Shaping a minibinder against a DUF7673 domain

Our target is a DUF7673 domain-containing protein from an unclassified Phenylobacterium, possibly just one domain of it: MDEETKIALARLVALASEDTSGSRVAANFLLAWWNAAELGGFDPTEMWLLDELAVRDLLQVASFIGRNNVYPDALIGREAILGLIARWRGRVTAD

Our starting design is a minibinder of 65 residues: NFDFEEAKKVILEFVKNHSPEERRAFAFEAEREFYQKSLTGELSSEEFAELFFYMIELQEYYNNQ

Backbone model:
Amino acid sequence: MDEETKIALARLVALASEDTSGSRVAANFLLAWWNAAELGGFDPTEMWLLDELAVRDLLQVASFIGRNNVYPDALIGREAILGLIARWRGRVTAD
Amino acid sequence: NFDFEEAKKVILEFVKNHSPEERRAFAFEAEREFYQKSLTGELSSEEFAELFFYMIELQEYYNNQ
């Protein structure tokens, strides 16, 4: 993973850990990347709630996703994903 | 005034001495702190990303011990 994508992904995850509407949008994107079928897809019009820097970070990560068949837990670890689920989805149903 | 090397030492010591649940809680709070410092210029974007992925790597290593 290139340096610019590392920076963008780190900032996007940090944004998702805040409590703003932009934080919810960042989390929706990350969780859709991990498992849209279980956690919901990403609505691109939600990017209207992000400031310009967050949009650029999201688009940098999206470009990486389009070029690489890897899930986010391989990049930021399973614990980070579970934390986002707990924060923004509550308990994930195993069923 | 931010001491990057001290931050790495604190992270390592915390991860080695706490449970996976405690590590996750610590990582979320540290992430928020480092992010805020990057916004004020106390950390560069590169330093922030380095600390972020350092925490991830340590958690993965020690969670799988």

The site is largely helical. The target offers a nonpolar patch made of Ile7, Ala10, Val13, Ala14 and Ile76, bordered by charged residues such as Arg11, Glu18 and Glu79. The binder meets it with its second helix, which includes positions 23 to 35, and its third, which includes 45 to 63. Every residue we discuss from 23 to 63 is the binder's, and all lower and higher numbers are the target's.

The structures and binding changes here are all computer predictions, and none has been measured. In each round, a script picks mutations and applies them to the running best.

Round 1 is Ala27Val + Ile56Ala. In the starting design, Ala27 makes no lasting contact with the target, while Ile56 rests on the target's Ile76. The predicted affinity of this variant comes out far ahead, and it becomes the running best. Val27 still has no regular partner and Ala56 still reaches Ile76, but Ser45 now packs against Ile7, and Gln59 against Glu79. A smaller residue at 56 may let the third helix settle more snugly, though we cannot separate the two mutations.

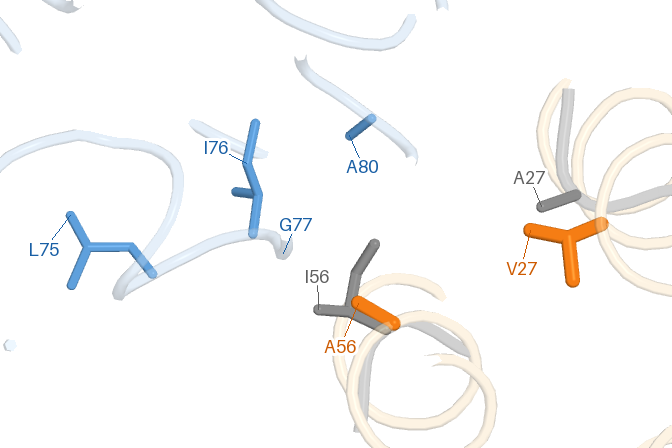
Ile56Ala and Ala27Val are shown with target residues Leu75, Ile76, Gly77 and Ala80, with old side chains gray, new ones orange and the target's blue. In every panel, a dashed line is a polar contact in that particular model; the text counts only contacts that most of the models share.

Round 2 is Glu46Lys + Phe48Tyr. Glu46 lies against the target's Ile7, and Phe48 covers Ala10, Arg11 and Ala14. If we introduce this pair, we see much looser predicted binding, so we leave it behind. Lys46 touches Glu3 instead of Ile7, while Tyr48 hydrogen-bonds to the backbone of Ala10 and loses Ala14. The new bond may not repay the lost packing and the cost of taking a hydroxyl out of water.

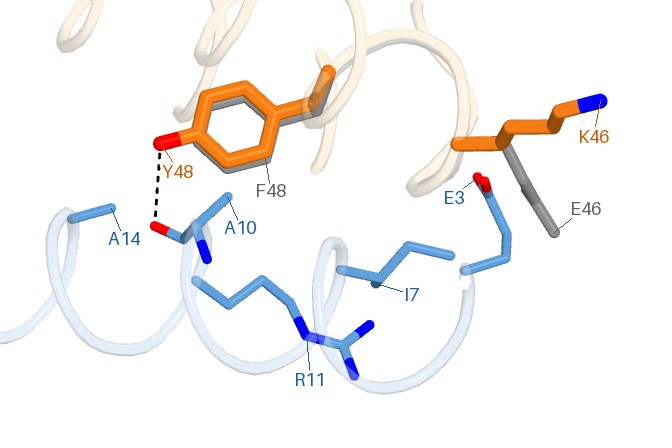
Phe48Tyr and Glu46Lys are shown with the target's Glu3, Ile7, Ala10, Arg11 and Ala14.

Round 3 is Phe28Leu + Ala30Lys + Arg32His, all on the second helix. Phe28 touches the target's Ser17, Ala30 has no consistent partner, and Arg32 forms a salt bridge with Glu18. With these in place, the binder is predicted to engage the target more strongly, and we carry all three forward. Leu28 only grazes Ser17, Lys30 stays uninvolved, His32 hydrogen-bonds to Glu18, and Tyr35 picks up packing on that same glutamate. Smaller residues at 28 and 32 may fit this edge of the site more comfortably.

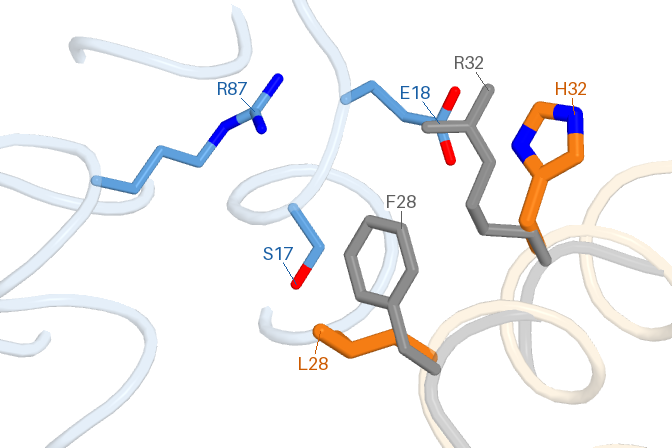
Arg32His and Phe28Leu are shown with the target's Ser17, Glu18 and Arg87.

Round 4 is Ser45Glu + Phe52Val. Ser45 touches the target's Ile7 and hydrogen-bonds to Arg11, while Phe52 spans Ala10, Val13 and Ile76. This variant underperforms the running best in the prediction and is dropped. Glu45 keeps Ile7 and forms a salt bridge with Arg11, but Val52 reaches only Ala10, and Glu60 loses its hold on Gly77 and the Arg78 backbone. Valine is probably too short to cover the patch as the ring does.

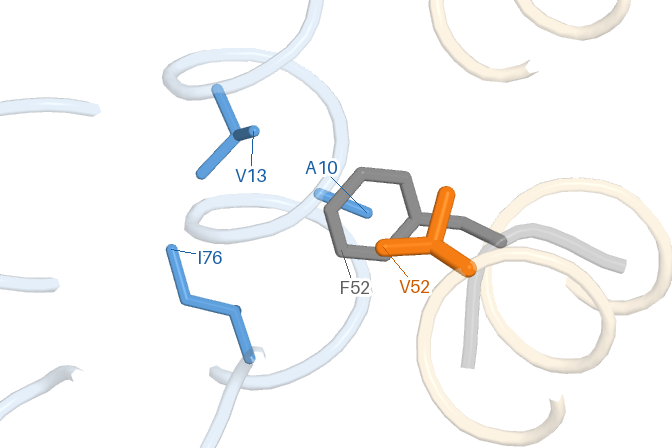
Phe52Val is shown with the target's Ala10, Val13 and Ile76.

Round 5 is Arg24Glu + Phe52Val + Phe53Trp + Ala56Val. Arg24 leans on the target's Glu79. The other three all touch Ile76, with Phe52 also on Ala10 and Val13, and Phe53 on Met1, Lys6 and Leu9. The computed affinity comes out far behind the running best. Val52 again keeps only Ala10, and Trp53 trades Ile76 for Leu75 while hydrogen-bonding to the Lys6 backbone. Val56 stays on Ile76, but both rings have left it, and Glu24 puts a negative charge against Glu79. Either change could be costly.

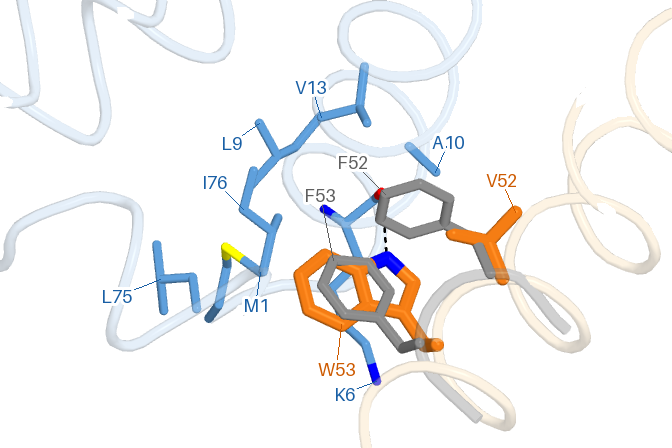
Phe53Trp and Phe52Val are shown with the target's Met1, Lys6, Leu9, Ala10, Val13, Leu75 and Ile76.

Round 6 is Arg23Gln + Gln59Met. Arg23 has no settled contact, and Gln59 just brushes the target's Glu79. If we make these mutations, the modelled binding is much looser. Neither new side chain finds a lasting partner, and Phe48 slips off Ala14. These small shifts do not explain so large a drop.

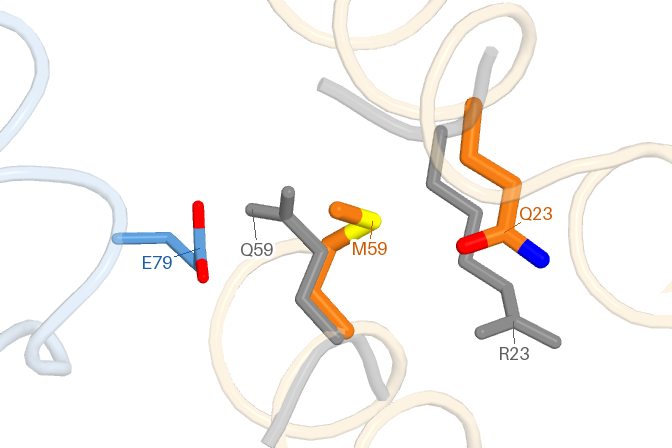
Gln59Met and Arg23Gln are shown with the target's Glu79.

Round 7 is Gln59Leu + Glu60Asp. Gln59 skims the target's Glu79, while Glu60 sits on Gly77 and hydrogen-bonds to the backbone of Arg78. In this variant, the predicted interaction is roughly preserved, so the running best stands. Asp60 keeps the glutamate's contacts, and Leu59 and Asn63 pack against Glu79. The shorter acid seems able to do the same job, and the extra packing brings no clear gain.

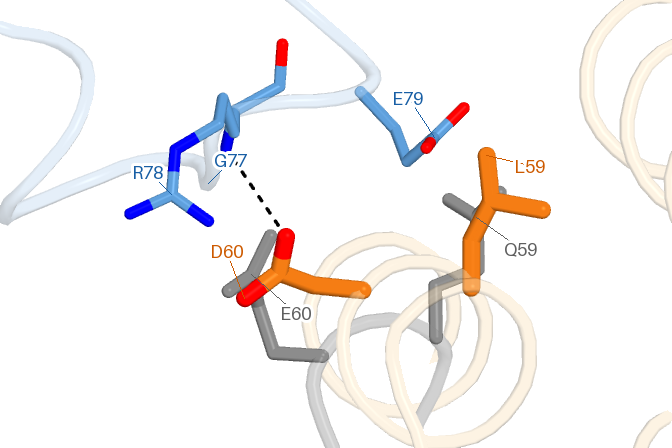
Glu60Asp and Gln59Leu are shown with the target's Gly77, Arg78 and Glu79.

Round 8 is Phe52Val + Gln59Met, replacing the ring over the target's Ala10, Val13 and Ile76 and the glutamine at the fringe of Glu79. With both in place, the binder is predicted to fall far short of the running best. Met59 packs against Glu79, and Glu60 and Asn63 gain hydrogen bonds to that residue, but Val52 lets go of Val13 and Ile76. Added contacts at the rim apparently do not make up for poorer coverage of the nonpolar patch.

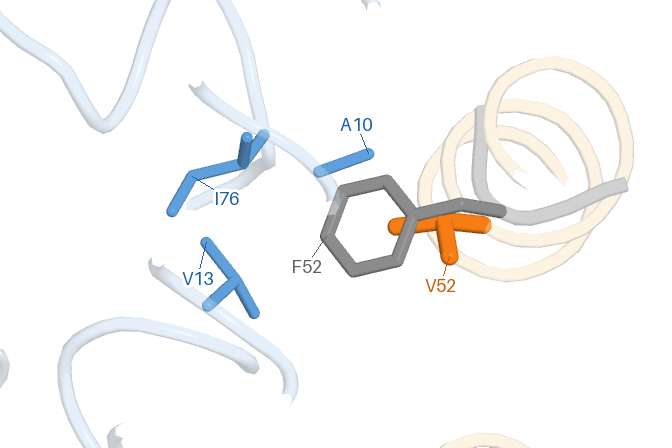
Phe52Val appears beside the target's Ala10, Val13 and Ile76.

Round 9 is Glu46Asp + Phe48Trp + Phe53Leu + Gln59Lys. Glu46 touches the target's Ile7, and Gln59 grazes Glu79. Phe48 covers Ala10, Arg11 and Ala14, and Phe53 covers Met1, Lys6, Leu9 and Ile76. The predicted affinity comes out far behind. The binder cannot be placed reliably, so we have no new contacts to read. Enlarging one ring while removing another may spoil the fit.

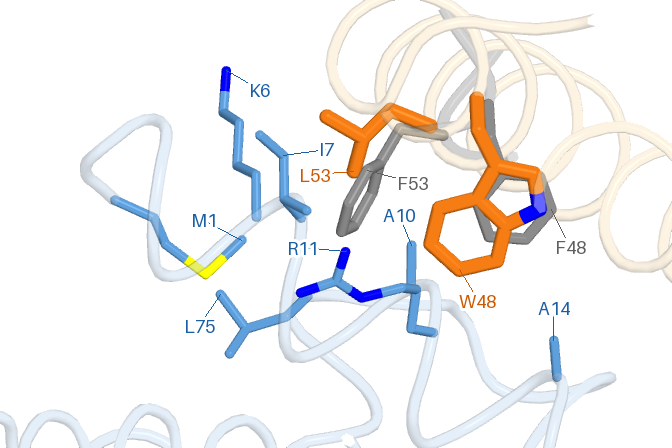
Phe53Leu and Phe48Trp are laid onto the earlier design's pose, with the target's Met1, Lys6, Ile7, Ala10, Arg11, Ala14 and Leu75.

Round 10 is His32Val + Ser45Asp + Phe52Val. His32 and Ser45 hydrogen-bond to the target's Glu18 and Arg11 respectively, and Phe52 lies across the nonpolar patch. If we introduce all three, we see much weaker predicted binding. Val32 rests on Ser17 and Glu18 without a hydrogen bond, Asp45 forms a salt bridge with Arg11, and Val52 again touches only Ala10. The missing ring is a likely contributor, although it never changes alone.

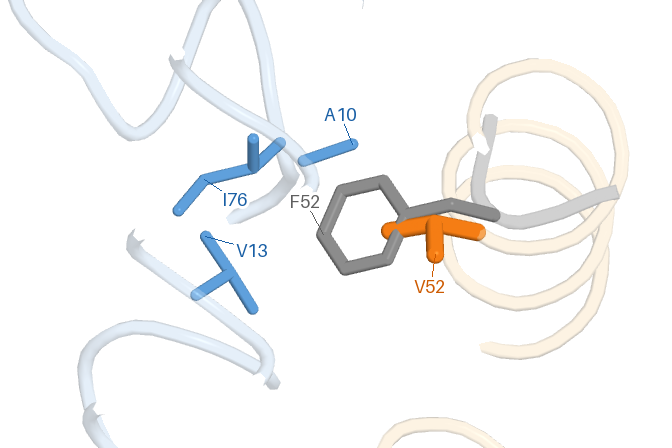
Phe52Val is drawn with the target's Ala10, Val13 and Ile76.

Round 11 is His32Val + Ser45Glu + Gln59Met. Here we replace the same partners of the target's Glu18 and Arg11, along with the glutamine that brushes Glu79. In this variant, the modelled interaction is weakened. Glu45 makes its salt bridge to Arg11, Met59 finds no regular contact, and Phe48 loses Ala14. Val32 only packs against Glu18, though Gln36 now hydrogen-bonds there. Valine may be a poorer neighbour than histidine for that acidic residue.

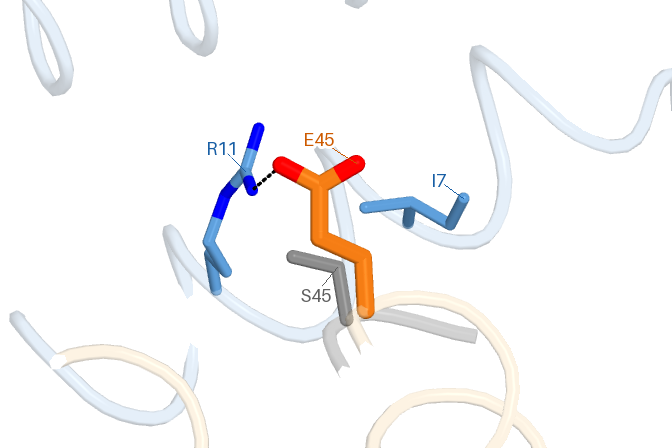
Ser45Glu is shown with the target's Ile7 and Arg11.

Round 12 is Arg23Gln + His32Val + Ser45Glu. Arg23 has no fixed partner, while His32 bonds to the target's Glu18 and Ser45 to Arg11. With these mutations, the binder is expected to underperform the running best, which remains the round 3 design. Glu45 pairs with Arg11, Val32 touches Ser17 and Glu18, and Gln36 again bonds to Glu18. His32Val recurs across these three losses, which makes it a suspect, but the contacts do not settle the matter.

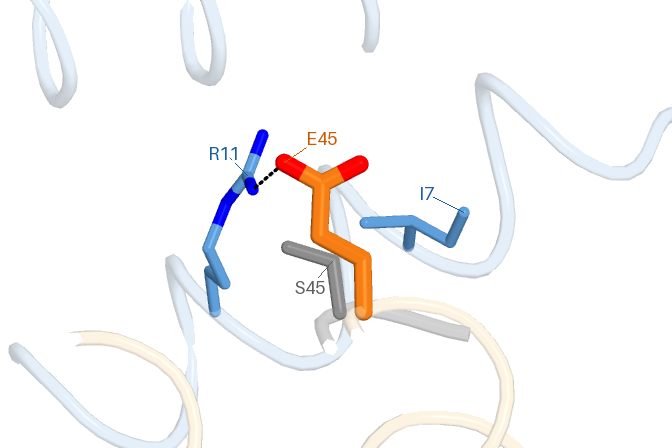
Ser45Glu appears beside the target's Ile7 and Arg11.

Round 13 is Glu31Ser + Ala49Ile + Phe52Glu + Ala56Ile. Glu31 lies on the target's Ala14, Ala49 on Ile7, and Ala56 on Ile76, while Phe52 spans Ala10, Val13 and Ile76. Set against the running best, the computed affinity comes out far behind. No dependable binding geometry emerges. A charge facing the nonpolar patch is probably costly, and two isoleucines may crowd places where alanine fits.

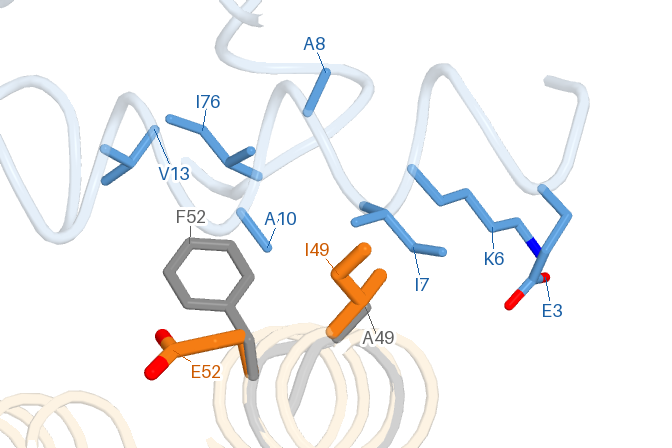
Phe52Glu and Ala49Ile are laid onto the earlier design's pose, with target residues including Ile7, Ala10, Val13 and Ile76.

Round 14 is Glu31Val + Tyr35Ser + Ala49Val + Phe52Tyr. Glu31 touches the target's Ala14, Tyr35 covers Ala14, Leu15 and Glu18, Ala49 meets Ile7, and Phe52 occupies the nonpolar patch. If we introduce this set, predicted binding is much looser. The binder's position is again uncertain. We can only suggest causes, such as the lost ring at 35, extra bulk at 49 or a buried hydroxyl at 52.

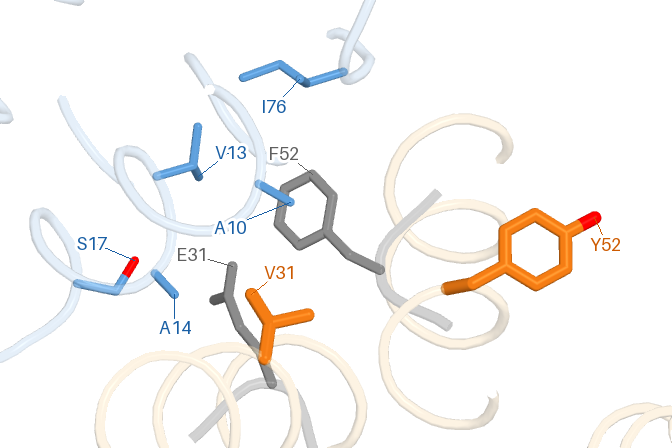
Phe52Tyr and Glu31Val are laid onto the earlier design's pose, with the target's Ala10, Val13, Ala14, Ser17 and Ile76.

Round 15 is Leu28Val + Glu31Leu + Glu46Val + Phe53Asn. Leu28 grazes the target's Ser17, Glu31 touches Ala14, Glu46 touches Ile7, and Phe53 sits among Met1, Lys6, Leu9 and Ile76. In this variant, the predicted interaction is greatly weakened. The complex is too uncertain to inspect, but a small, polar asparagine seems a poor substitute for a ring in those mostly greasy surroundings.

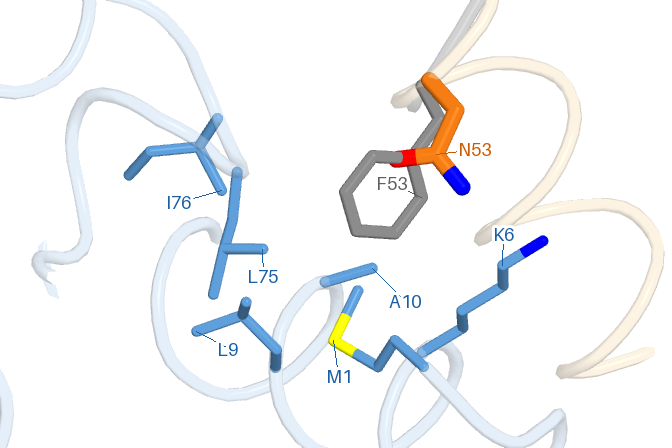
Phe53Asn is laid onto the earlier design's pose, with the target's Met1, Lys6, Leu9, Ala10, Leu75 and Ile76.

Round 16 is Phe53Thr + Gln59Lys + Glu60Ile. Phe53 has those same neighbours, Gln59 skims the target's Glu79, and Glu60 holds Gly77 and the Arg78 backbone. With these in place, the binder is predicted to trail the running best by a wide margin. Its placement cannot be trusted either. Threonine offers less surface than a ring, and an isoleucine side chain cannot hydrogen-bond, so both may contribute.

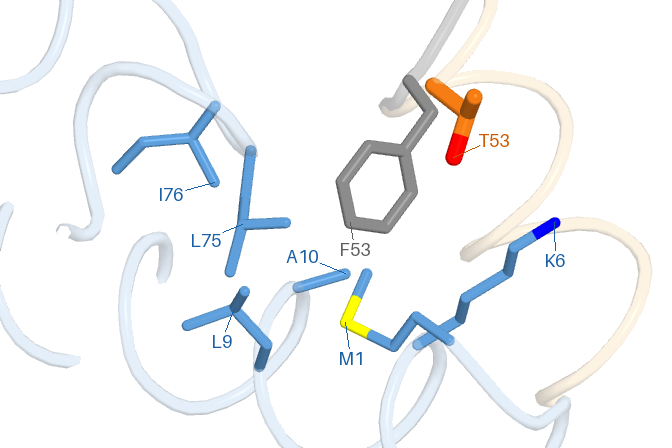
Phe53Thr is laid onto the earlier design's pose, with the target's Met1, Lys6, Leu9, Ala10, Leu75 and Ile76.

Round 17 is Arg24Ala + Glu31Ser + Ser45Glu + Gln59Met. Arg24 leans on the target's Glu79, which Gln59 only brushes. Glu31 touches Ala14, and Ser45 meets Ile7 and Arg11. The predicted affinity comes out ahead, and we keep all four. Ala24 packs against Glu79 and Leu82, Val27 and Met59 settle on Glu79, and Arg23 now forms a salt bridge with it. Ser31 keeps Ala14, and Glu45 forms a salt bridge with Arg11. In exchange, His32 loses its hydrogen bond, Tyr35 leaves Glu18, and Phe48 leaves Ala14. Since Ser45Glu and Gln59Met also appear together in a losing variant, context seems to matter, and the smaller residues at 24 and 31 may let the second helix sit closer.

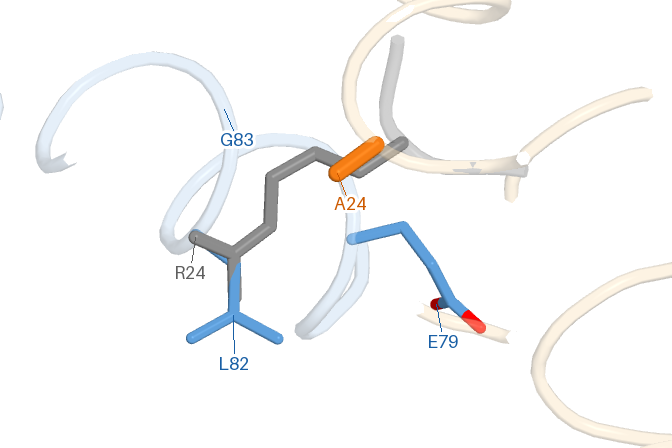
Arg24Ala is shown with the old binder laid onto the new pose, beside the target's Glu79, Leu82 and Gly83.

That design, combining rounds 1, 3 and 17, is the best overall, with a confidently modelled interface and predicted binding far better than the start: NFDFEEAKKVILEFVKNHSPEERAAFVLEKSHEFYQKSLTGELSEEEFAELFFYMAELMEYYNNQ

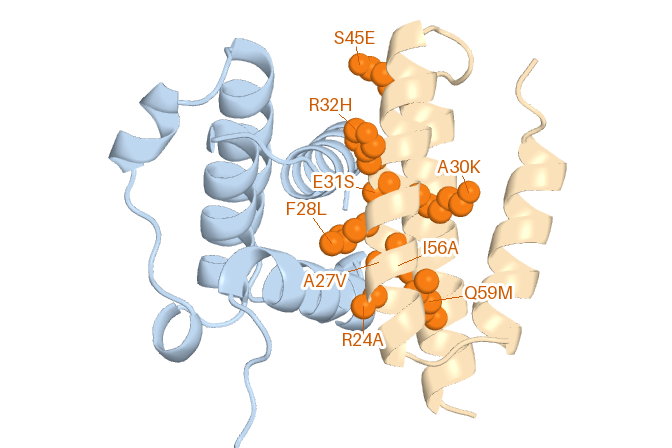
The whole final complex has the target in pale blue and the binder in pale orange, with side chains that differ from the start as orange spheres.

So what does this target want? The predictions favor phenylalanines at binder positions 48, 52 and 53, with Phe48 on the target's Ala10 and Arg11, Phe52 across Ala10, Val13 and Ile76, and Phe53 on Met1 and Lys6. Around them, they favor small residues: Ala49 against Ile7, Ala56 against Ile76, Ser31 against Ala14, and Ala24 against Glu79 and Leu82. At the rim, the best design pairs Glu45 with Arg11 and Arg23 with Glu79, and keeps His32 beside Glu18. Further packing comes from Val27 and Met59 on Glu79, Leu28 on Gly83 and Leu84, and Tyr35 on Arg11 and Ala14.

The predictions disfavor replacing any of the three phenylalanines, even with another aromatic, and variants with more bulk at 49 or 56, valine at 32 or glutamine at 23 also lose. Because the mutations always come in groups, these are patterns and do not establish single effects. They favor covering the nonpolar patch first, keeping the nearby side chains small, and then matching the charges at its edges.